# Designing a minibinder against TsaE

The target is TsaE, a tRNA threonylcarbamoyladenosine biosynthesis protein from the Bacteroidota/Chlorobiota group.

Target sequence: MTSLRSHSAEETMRFGNTFALSLKRGDVVAFIGELGSGKTHFISGVCAGLGAHGHISSPTFTIINEYPADGFSVVHIDLYRIVSRADFAELGIGEYFNDRSICLIEWGERIIDYLPDEYVKVKLTYGAEDSERLITIDQVLRESKKASGVVA

The site spans a target helix carrying Phe15, Thr18, Phe19, Leu21 and Ser22, a loop with Leu23, Lys24 and Asp27, and strand residues including Leu4, Glu118, Val120, Ile137 and Gln139.

The starting binder has 92 residues: SKEEEKIIEKIIKIAKKIKKLLKKRGGPGSKDTLLLFALYRNFKARYFGRLDKAIEFIKELAEEYEEEGNDDIGEPLKELIKLLEELIKEEQ

Predicted starting complex, target first:
């Protein structure tokens, strides 16, 4: 677990830029945090660090925005308006979990059952000051990896 | 290759040392903590496509620690930089 303290929207964005160093094609990142916690600021920094082309904004209404980069796509997904898991198949979100894309998912806890076995979790919470954010980052590895670790 | 594996082993050792030194400070981490997370993920995945950018960030951090007189962290960061640069040359 990696824990960070941000003191401004600009610093949150810079953390996103640095975090992009950890990503490669096929990665899925789930962002968790309240409205205004800085998820989109962080994601804007990630997109810049990945070399994504275009104007980066939260796709709260469009659900999915796709931005081309050099040799892959950055897929920004916002599940804020999605309340039923039954609707996810209709959205085709799983199509983006492939080796040509990097997926950045706001409210990603809403589709945990559909996430791949390996993904990164980024949680943003308010700190003590109005401009302060606490950011935690965890590499998540699910059940299939635990089963493969034993040699008979 | 054997040369790469030796360099990677040294990088892992020094990164763990730096992580322990950063933990002794307590509290939430900063850019240096995040860079170590990024390196860990890259090396676990054997992905080296962003090392030159990571080296730039680590050089800046090493200079900041030197200016503050924190050789305890600055010197391991410089060693890490050298090892990462060696790894890039082996990838050619």
């Amino acid at each position: 677990m990696t824990s960070l303290r941000s003191h401004s929207a600009e610093e949150t964005m810079r953390f996103g830029n640095t975090f992009a160093l950890s990503l490669k094609r096929g990665d899925v990142v789930a962002f968790i945090g309240e409205l205004g916690s800085g998820k989109t600021h962080f994601i804007s920094g990630v997109c810049a660090g990945l070399g994504a082309h275009g104007h980066i904004s939260s796709p709260t209404f469009t659900i999915i925005n796709e931005y081309p980069a050099d040799g892959f796509s950055v897929v920004h997904i916002d599940l804020y308006r999605i309340v039923s898991r039954a609707d996810f198949a209709e959205l085709g979100i799983g199509e983006y979990f492939n080796d040509r894309s990097i997926c950045l998912i706001e409210w990603g806890e809403r589709i945990i059952d559909y996430l791949p076995d390996e993904y990164v979790k980024v949680k943003l919470t308010y700190g003590a000051e109005d401009s302060e954010r606490l950011i935690t980052i965890d590499q998540v590895l699910r059940e299939s990896k635990k089963a493969s670790g034993v040699v008979a | 290759s054997k040369e790469e594996e030796k360099i990677i082993e040294k990088i892992i050792k020094i990164a763990k040392k730096i992580k322990k030194l950063l933990k002794k400070r307590g509290g939430p981490g900063s850019k240096d903590t995040l860079l170590l997370f990024a390196l860990y993920r890259n090396f676990k995945a054997r992905y080296f496509g962003r090392l030159d950018k990571a080296i730039e960030f680590i050089k800046e951090l090493a200079e900041e620690y030197e200016e503050e007189g924190n050789d305890d962290i600055g010197e391991p960061l410089k060693e890490l930089i050298k090892l990462l640069e060696e790894l890039i040359k082996e990838e050619q």

Every structure and binding outcome here is a prediction, with no experiment behind it. Each mutant of the binder is compared with the baseline, the best design so far.

## Arg41Lys and Lys44Arg

Q: Do Arg41Lys and Lys44Arg render the binder less effective at binding the target?

A: No, it is predicted to be more effective, and this mutant becomes the baseline. Both positions lie in the binder's second helix. Like the arginine, Lys41 hydrogen-bonds to the backbone of target Ser22 and forms a salt bridge with Asp27. It gives up a hydrogen bond to target Gln139 but avoids the arginine's close approach to positively charged Lys24. Lys44 had no steady contact, whereas Arg44 pairs with target Glu118 and touches Leu141. Better charge matching may explain the gain, though neither mutation is isolated.

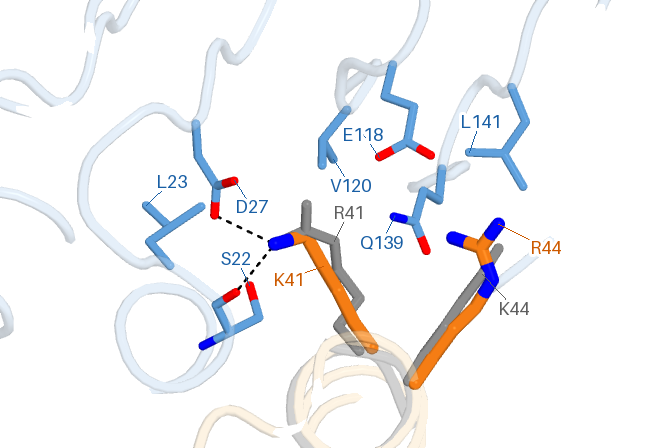
Arg41Lys and Lys44Arg near target Ser22, Asp27 and Glu118, with old side chains gray, new ones orange and target residues blue. Dashes in these pictures mark polar contacts in a single prediction; the text follows the consensus of the predictions, so the two can differ.

## Ser30Ile and Phe37Gln

Q: True or false: Ser30Ile with Phe37Gln makes the binder weaker.

A: True, predicted binding is far weaker, and the mutant cannot be placed reliably. In the second helix, Ser30 only grazes target Leu4 and Phe15, while Phe37 rests against Phe19, Ser22, Ile137 and Gln139. Polar glutamine probably suits that largely hydrophobic patch poorly, but either mutation could contribute.

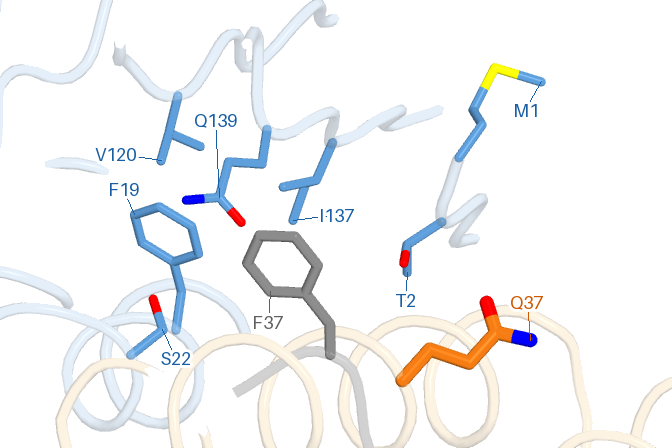
Phe37Gln, overlaid on the baseline pose, near target Phe19 and Ile137.

## Leu35Val and Lys41Asn

Q: Say we engineer Leu35Val and Lys41Asn into the binder. Gain, loss, or no real change in binding?

A: A large predicted loss, with no dependable binding mode. In the baseline, Leu35 meets target Thr18 and Lys41 reaches Asp27. Both replacements are shorter, and neutral asparagine cannot form the salt bridge, which may be part of the cost.

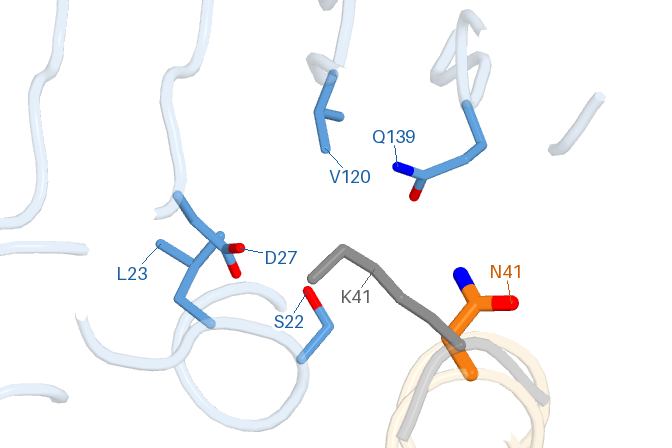
Lys41Asn near target Ser22 and Asp27.

## Phe37Tyr and Asn42Asp

Q: Do Phe37Tyr and Asn42Asp make the binder less effective?

A: Yes, far less in the model, which finds no convincing placement. Tyrosine adds a hydroxyl to the ring that sits against target Phe19 and Ile137. Aspartate lacks the amide that probably lets Asn42 hydrogen-bond to the backbone of target Leu21. Either could be responsible.

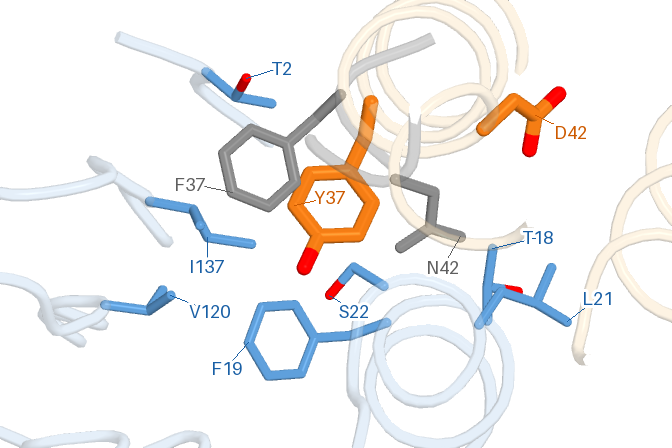
Phe37Tyr and Asn42Asp, overlaid on the baseline pose, near target Phe19, Leu21 and Ser22.

## Tyr47Trp

Q: True or false: Tyr47Trp weakens binding to the target.

A: True, computed binding falls sharply and the complex becomes uncertain. Tyr47, in the loop after the second helix, lies against target Lys24. Aromatic rings often pair well with lysine, but the larger indole may fit this loop poorly.

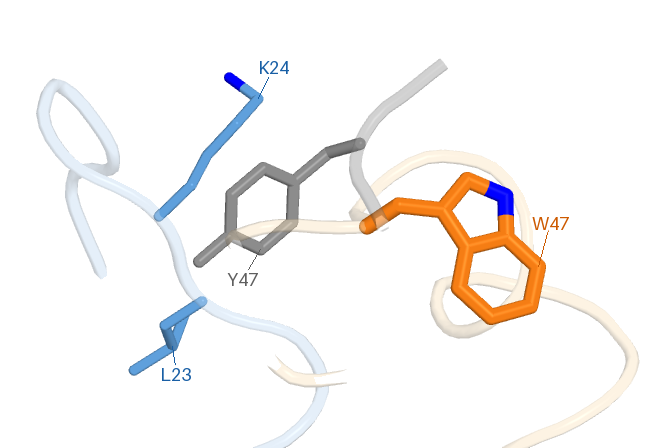
Tyr47Trp, overlaid on the baseline pose, beside target Leu23 and Lys24.

## Leu35Trp and Phe37His

Q: Say we introduce Leu35Trp and Phe37His. Gain, loss, or no real change?

A: A large predicted loss, without a trustworthy arrangement of the chains. Tryptophan may crowd the spot where Leu35 meets target Thr18, and histidine offers target Phe19 and Ile137 a smaller, more polar ring. The two effects cannot be separated.

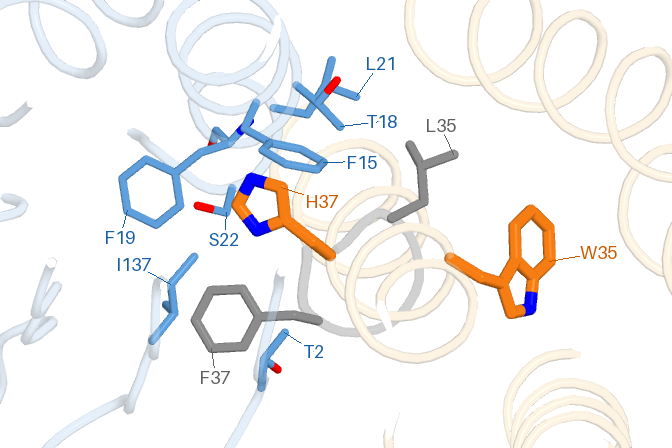
Leu35Trp and Phe37His, overlaid on the baseline pose, near target Thr18 and Phe19.

## Tyr65Ser

Q: Does Tyr65Ser render the binder less effective?

A: Yes, it is predicted to be less effective. Neither residue at this third-helix position steadily touches the target, so contacts do not explain the result. The tyrosine may help support the binder's own fold.

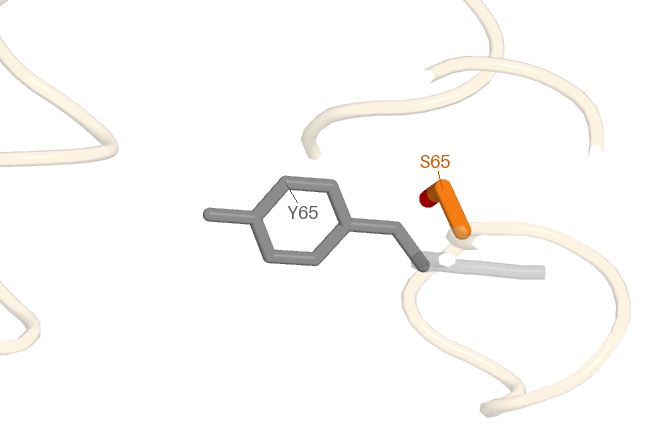
Tyr65Ser, with no target residue close enough to draw.

## Pro28Asp and Ser30Pro

Q: True or false: Pro28Asp with Ser30Pro makes a weaker binder.

A: True, much weaker by prediction, and its position on the target is unresolved. Pro28, in the loop before the second helix, leans on target Leu4 and Arg5, and Ser30 brushes Leu4 and Phe15. Moving the rigid proline could reshape this turn, although the charged aspartate might also be at fault.

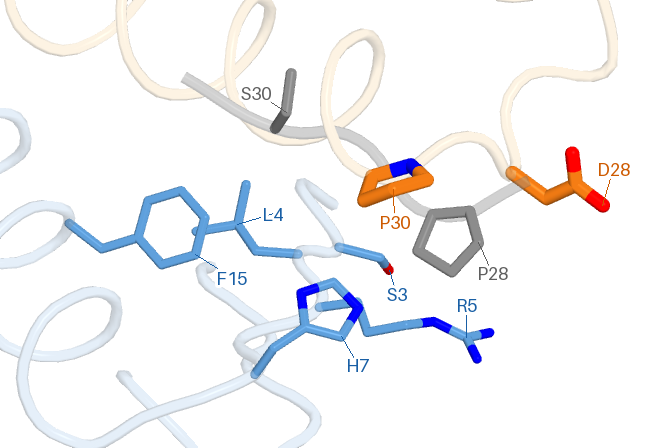
Pro28Asp and Ser30Pro, overlaid on the baseline pose, near target Leu4, Arg5 and Phe15.

## Asn42Ser

Q: Say we put Asn42Ser into the binder. Gain, loss, or no real change?

A: A predicted loss. Asn42 hydrogen-bonds to the backbone of target Leu21 and touches Ser22, whereas Ser42 hardly reaches Leu21. A contact gained between binder Ala45 and target Lys24 does not compensate. Together with the earlier aspartate mutant, this suggests that the amide's reach and hydrogen-bond donation both matter.

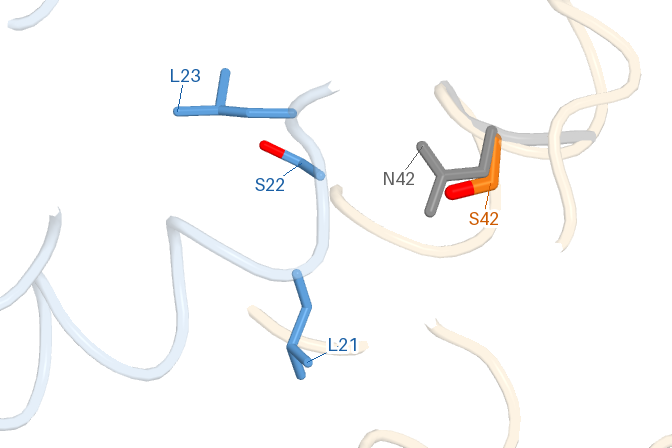
Asn42Ser beside target Leu21, Ser22 and Leu23.

## Ala38Ile and Ala45Thr

Q: Do Ala38Ile and Ala45Thr make the binder less effective?

A: No, the model rates it more effective, and it becomes the baseline. In the second helix, Ala38 touched target Leu21 and Ser22, while Ile38 reaches Thr18 as well as Leu21. Thr45 settles against target Lys24, which alanine only skimmed. Nearby contacts shift too: binder Phe37 gains target Val120, and binder Leu35 leaves Thr18. The larger side chains plausibly fill spare room, though their individual shares are unknown.

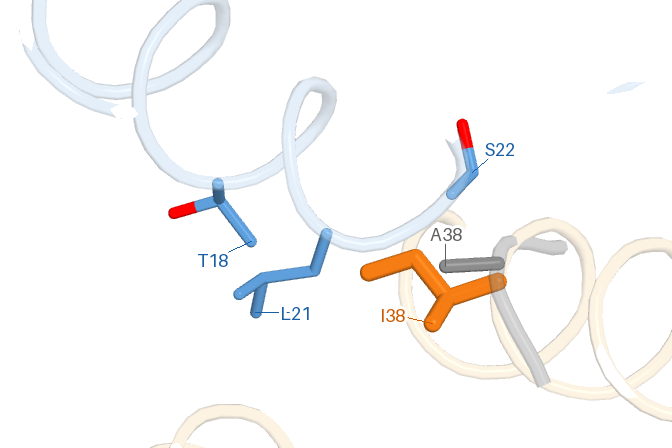
Ala38Ile near target Thr18, Leu21 and Ser22.

## Ser30Val and Phe37Ile

Q: True or false: Ser30Val with Phe37Ile weakens the binder.

A: True, it is expected to bind far more weakly. Val30 sits more firmly against target Leu4 and Phe15 than serine did. Ile37 keeps target Phe19 and Ile137 and touches Thr2, but loses Ser22, Val120 and Gln139. Binder Ile38 also loses target Thr18. Hydrophobicity alone may not replace the ring's breadth, although valine could share the blame.

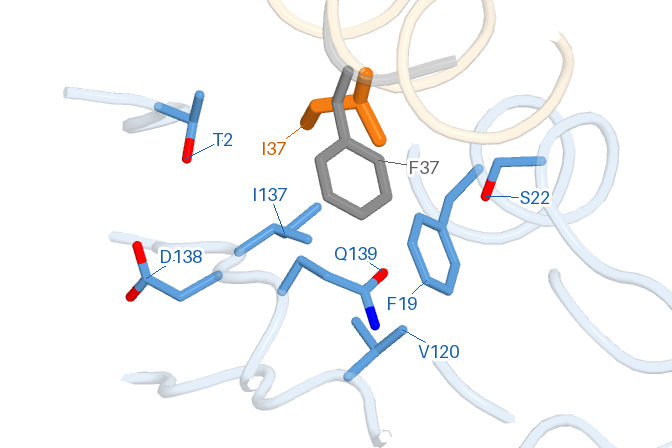
Phe37Ile near target Phe19, Val120, Ile137 and Gln139.

## Tyr40Glu

Q: Say we engineer in Tyr40Glu. Gain, loss, or no real change?

A: A predicted gain, carried forward as the baseline. Tyr40, in the second helix, touched target Gln139, while Glu40 makes no steady target contact. The contacts therefore do not explain the improvement. Glutamate might steady the helix by pairing with binder Arg44, one turn away, but that is conjecture.

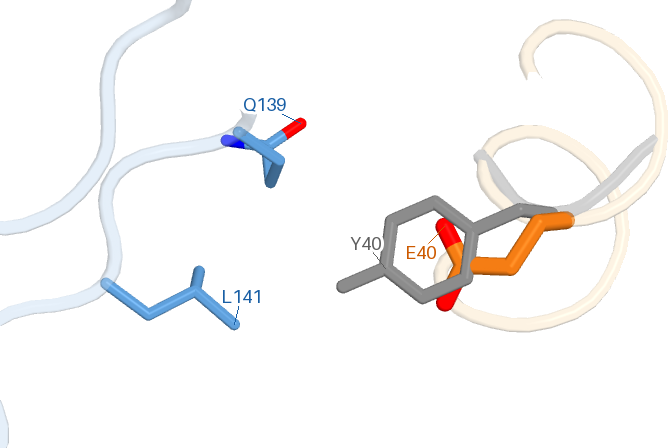
Tyr40Glu near target Gln139 and Leu141.

## Thr33Ile and Phe57Tyr

Q: Do Thr33Ile and Phe57Tyr render the binder less effective?

A: Yes, far less by prediction. Second-helix position 33 touches target Thr2 with either residue, while third-helix position 57 switches from target Thr18 to Leu21. Binder Gly29 gains a backbone hydrogen bond to target Arg5, but Ser30 loses its own bond there, along with its contacts to Leu4 and Phe15. One or both mutations seem to unseat this end of the interface.

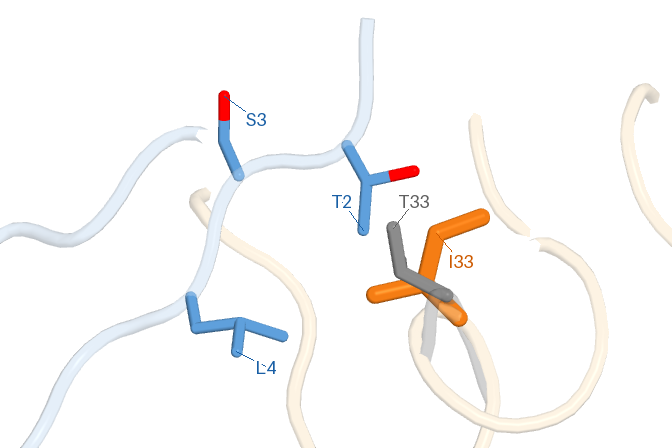
Thr33Ile near target Thr2, Ser3 and Leu4.

## Tyr47Trp and Arg50Leu

Q: True or false: Tyr47Trp with Arg50Leu makes a weaker binder.

A: True, modelled binding is much weaker. Trp47 stays against target Lys24 and adds a hydrogen bond to the Leu23 backbone. In the same binder loop, Leu50 still touches target Leu21 but cannot make arginine's hydrogen bond to Leu23. That loss may matter, yet Tyr47Trp already fared badly alone.

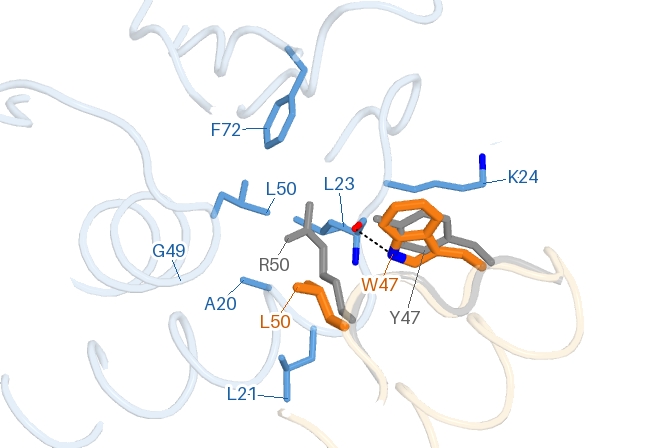
Tyr47Trp and Arg50Leu near target Leu21, Leu23 and Lys24.

## Leu34Asn and Arg44Glu

Q: Say we introduce Leu34Asn and Arg44Glu. Gain, loss, or no real change?

A: A large predicted loss, leaving no reliable model of the complex. Second-helix Leu34 nestles among target Leu4, Phe15, Thr18 and Phe19, an unlikely home for polar asparagine. Arg44 bonds with target Glu118 and Gln139, and glutamate would turn the attraction to Glu118 into repulsion. Either might suffice.

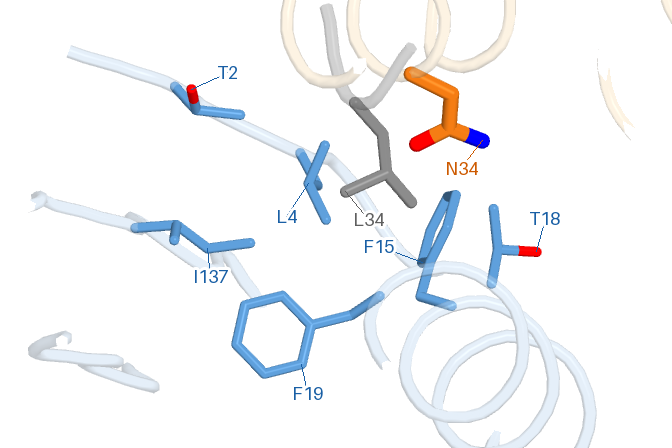
Leu34Asn, overlaid on the baseline pose, near target Leu4, Phe15 and Phe19.

## Ile38Leu and Tyr47Trp

Q: Do Ile38Leu and Tyr47Trp make the binder less effective?

A: Yes, far less in the prediction, with no settled placement. Leucine changes the branching where Ile38 meets target Thr18, Leu21 and Ser22. Since tryptophan in place of the tyrosine beside target Lys24 was costly by itself, this says little about leucine.

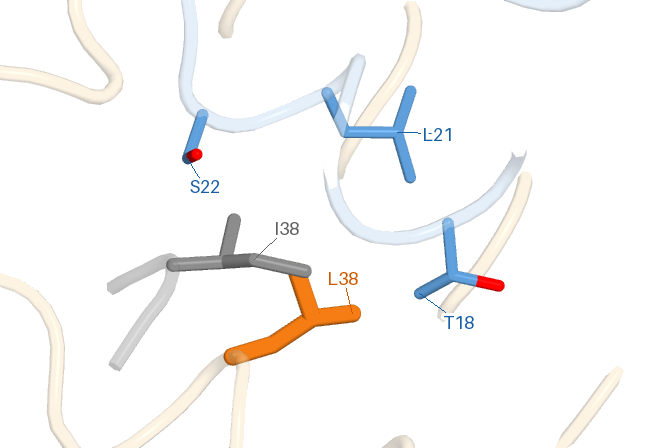
Ile38Leu near target Thr18, Leu21 and Ser22.

## Lys41Trp

Q: True or false: Lys41Trp weakens the binder.

A: True, computed binding is far weaker. Trp41 hydrogen-bonds to target Ser22 and spreads onto Phe19, Ile137, Asp138 and Gln139, but the salt bridge to Asp27 disappears. The binder shifts, and its Ser30 loses target Leu4, Arg5 and Phe15. The extra contact apparently cannot repay the lost charge and altered fit.

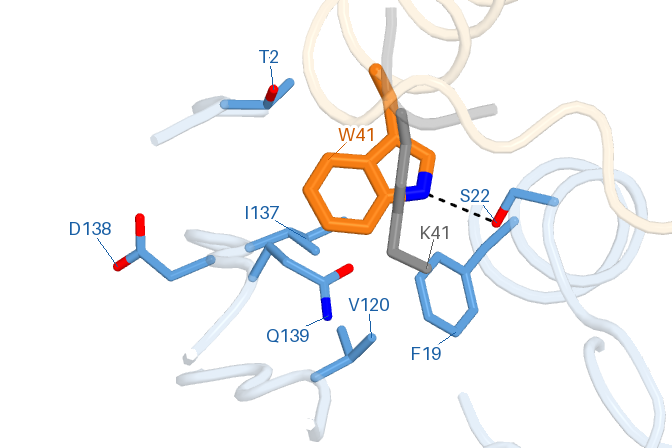
Lys41Trp near target Phe19, Ser22 and Ile137, with the old binder overlaid on the new pose.

## Arg50Trp and Lys53Leu

Q: Say we engineer in Arg50Trp and Lys53Leu. Gain, loss, or no real change?

A: A large predicted loss. Loop position 50 and third-helix position 53 both keep touching target Leu21, and binder Thr33 gains target Leu4. As with Arg50Leu, however, arginine's hydrogen bond to the target Leu23 backbone is gone. Losing it, or the two positive charges, may outweigh the added hydrophobic surface.

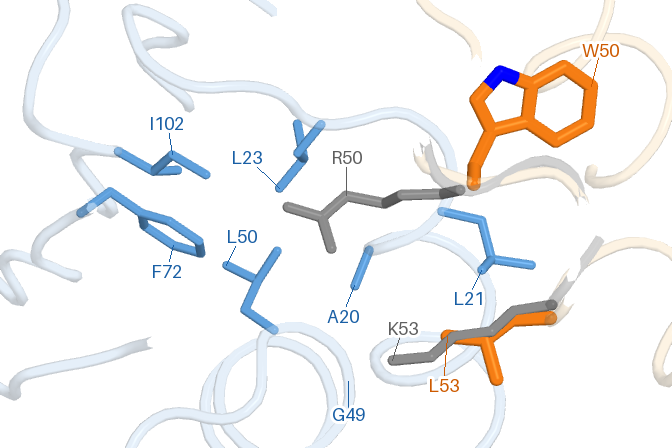
Arg50Trp and Lys53Leu near target Ala20, Leu21 and Leu23.

## What TsaE wants from a binder

The best design carries Ala38Ile, Tyr40Glu, Arg41Lys, Lys44Arg and Ala45Thr. It is predicted to bind far better than the start, with a confidently modelled interface.

Final sequence: SKEEEKIIEKIIKIAKKIKKLLKKRGGPGSKDTLLLFILEKNFRTRYFGRLDKAIEFIKELAEEYEEEGNDDIGEPLKELIKLLEELIKEEQ

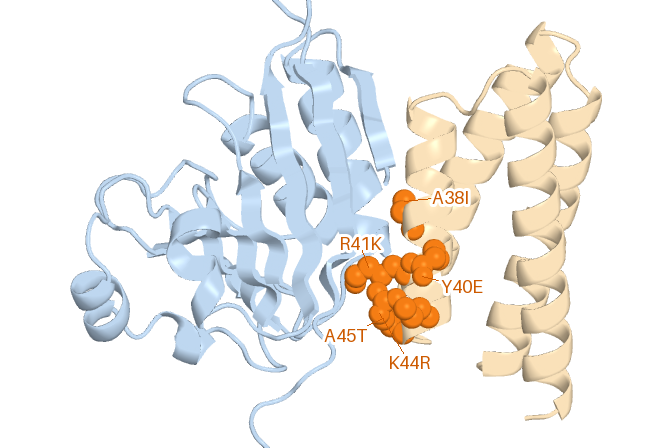
The final complex, with the target pale blue, the binder pale orange and side chains that differ from the start as orange spheres.

The predictions favor a hydrophobic center on the binder's second helix: Leu34 against target Leu4, Phe15 and Phe19, Phe37 across Phe19, Val120 and Ile137, and Ile38 against Thr18 and Leu21. Beside it, they favor positive side chains, with binder Lys41 facing target Asp27 and binder Arg44 facing Glu118.

At the edges, the favored binder has Ser30 and Arg50 hydrogen-bonding to the target backbone, and Thr45 and Tyr47 against target Lys24. It also keeps Asn42 and Tyr65 and takes Glu40, although none of these is a steady contact in the final model.

The predictions argue most directly against tryptophan at binder positions 41 and 47 and serine at 42 and 65. Replacing Phe37 or Arg50, or putting a polar residue at 34, also looks unfavorable, though that evidence comes only from paired mutations.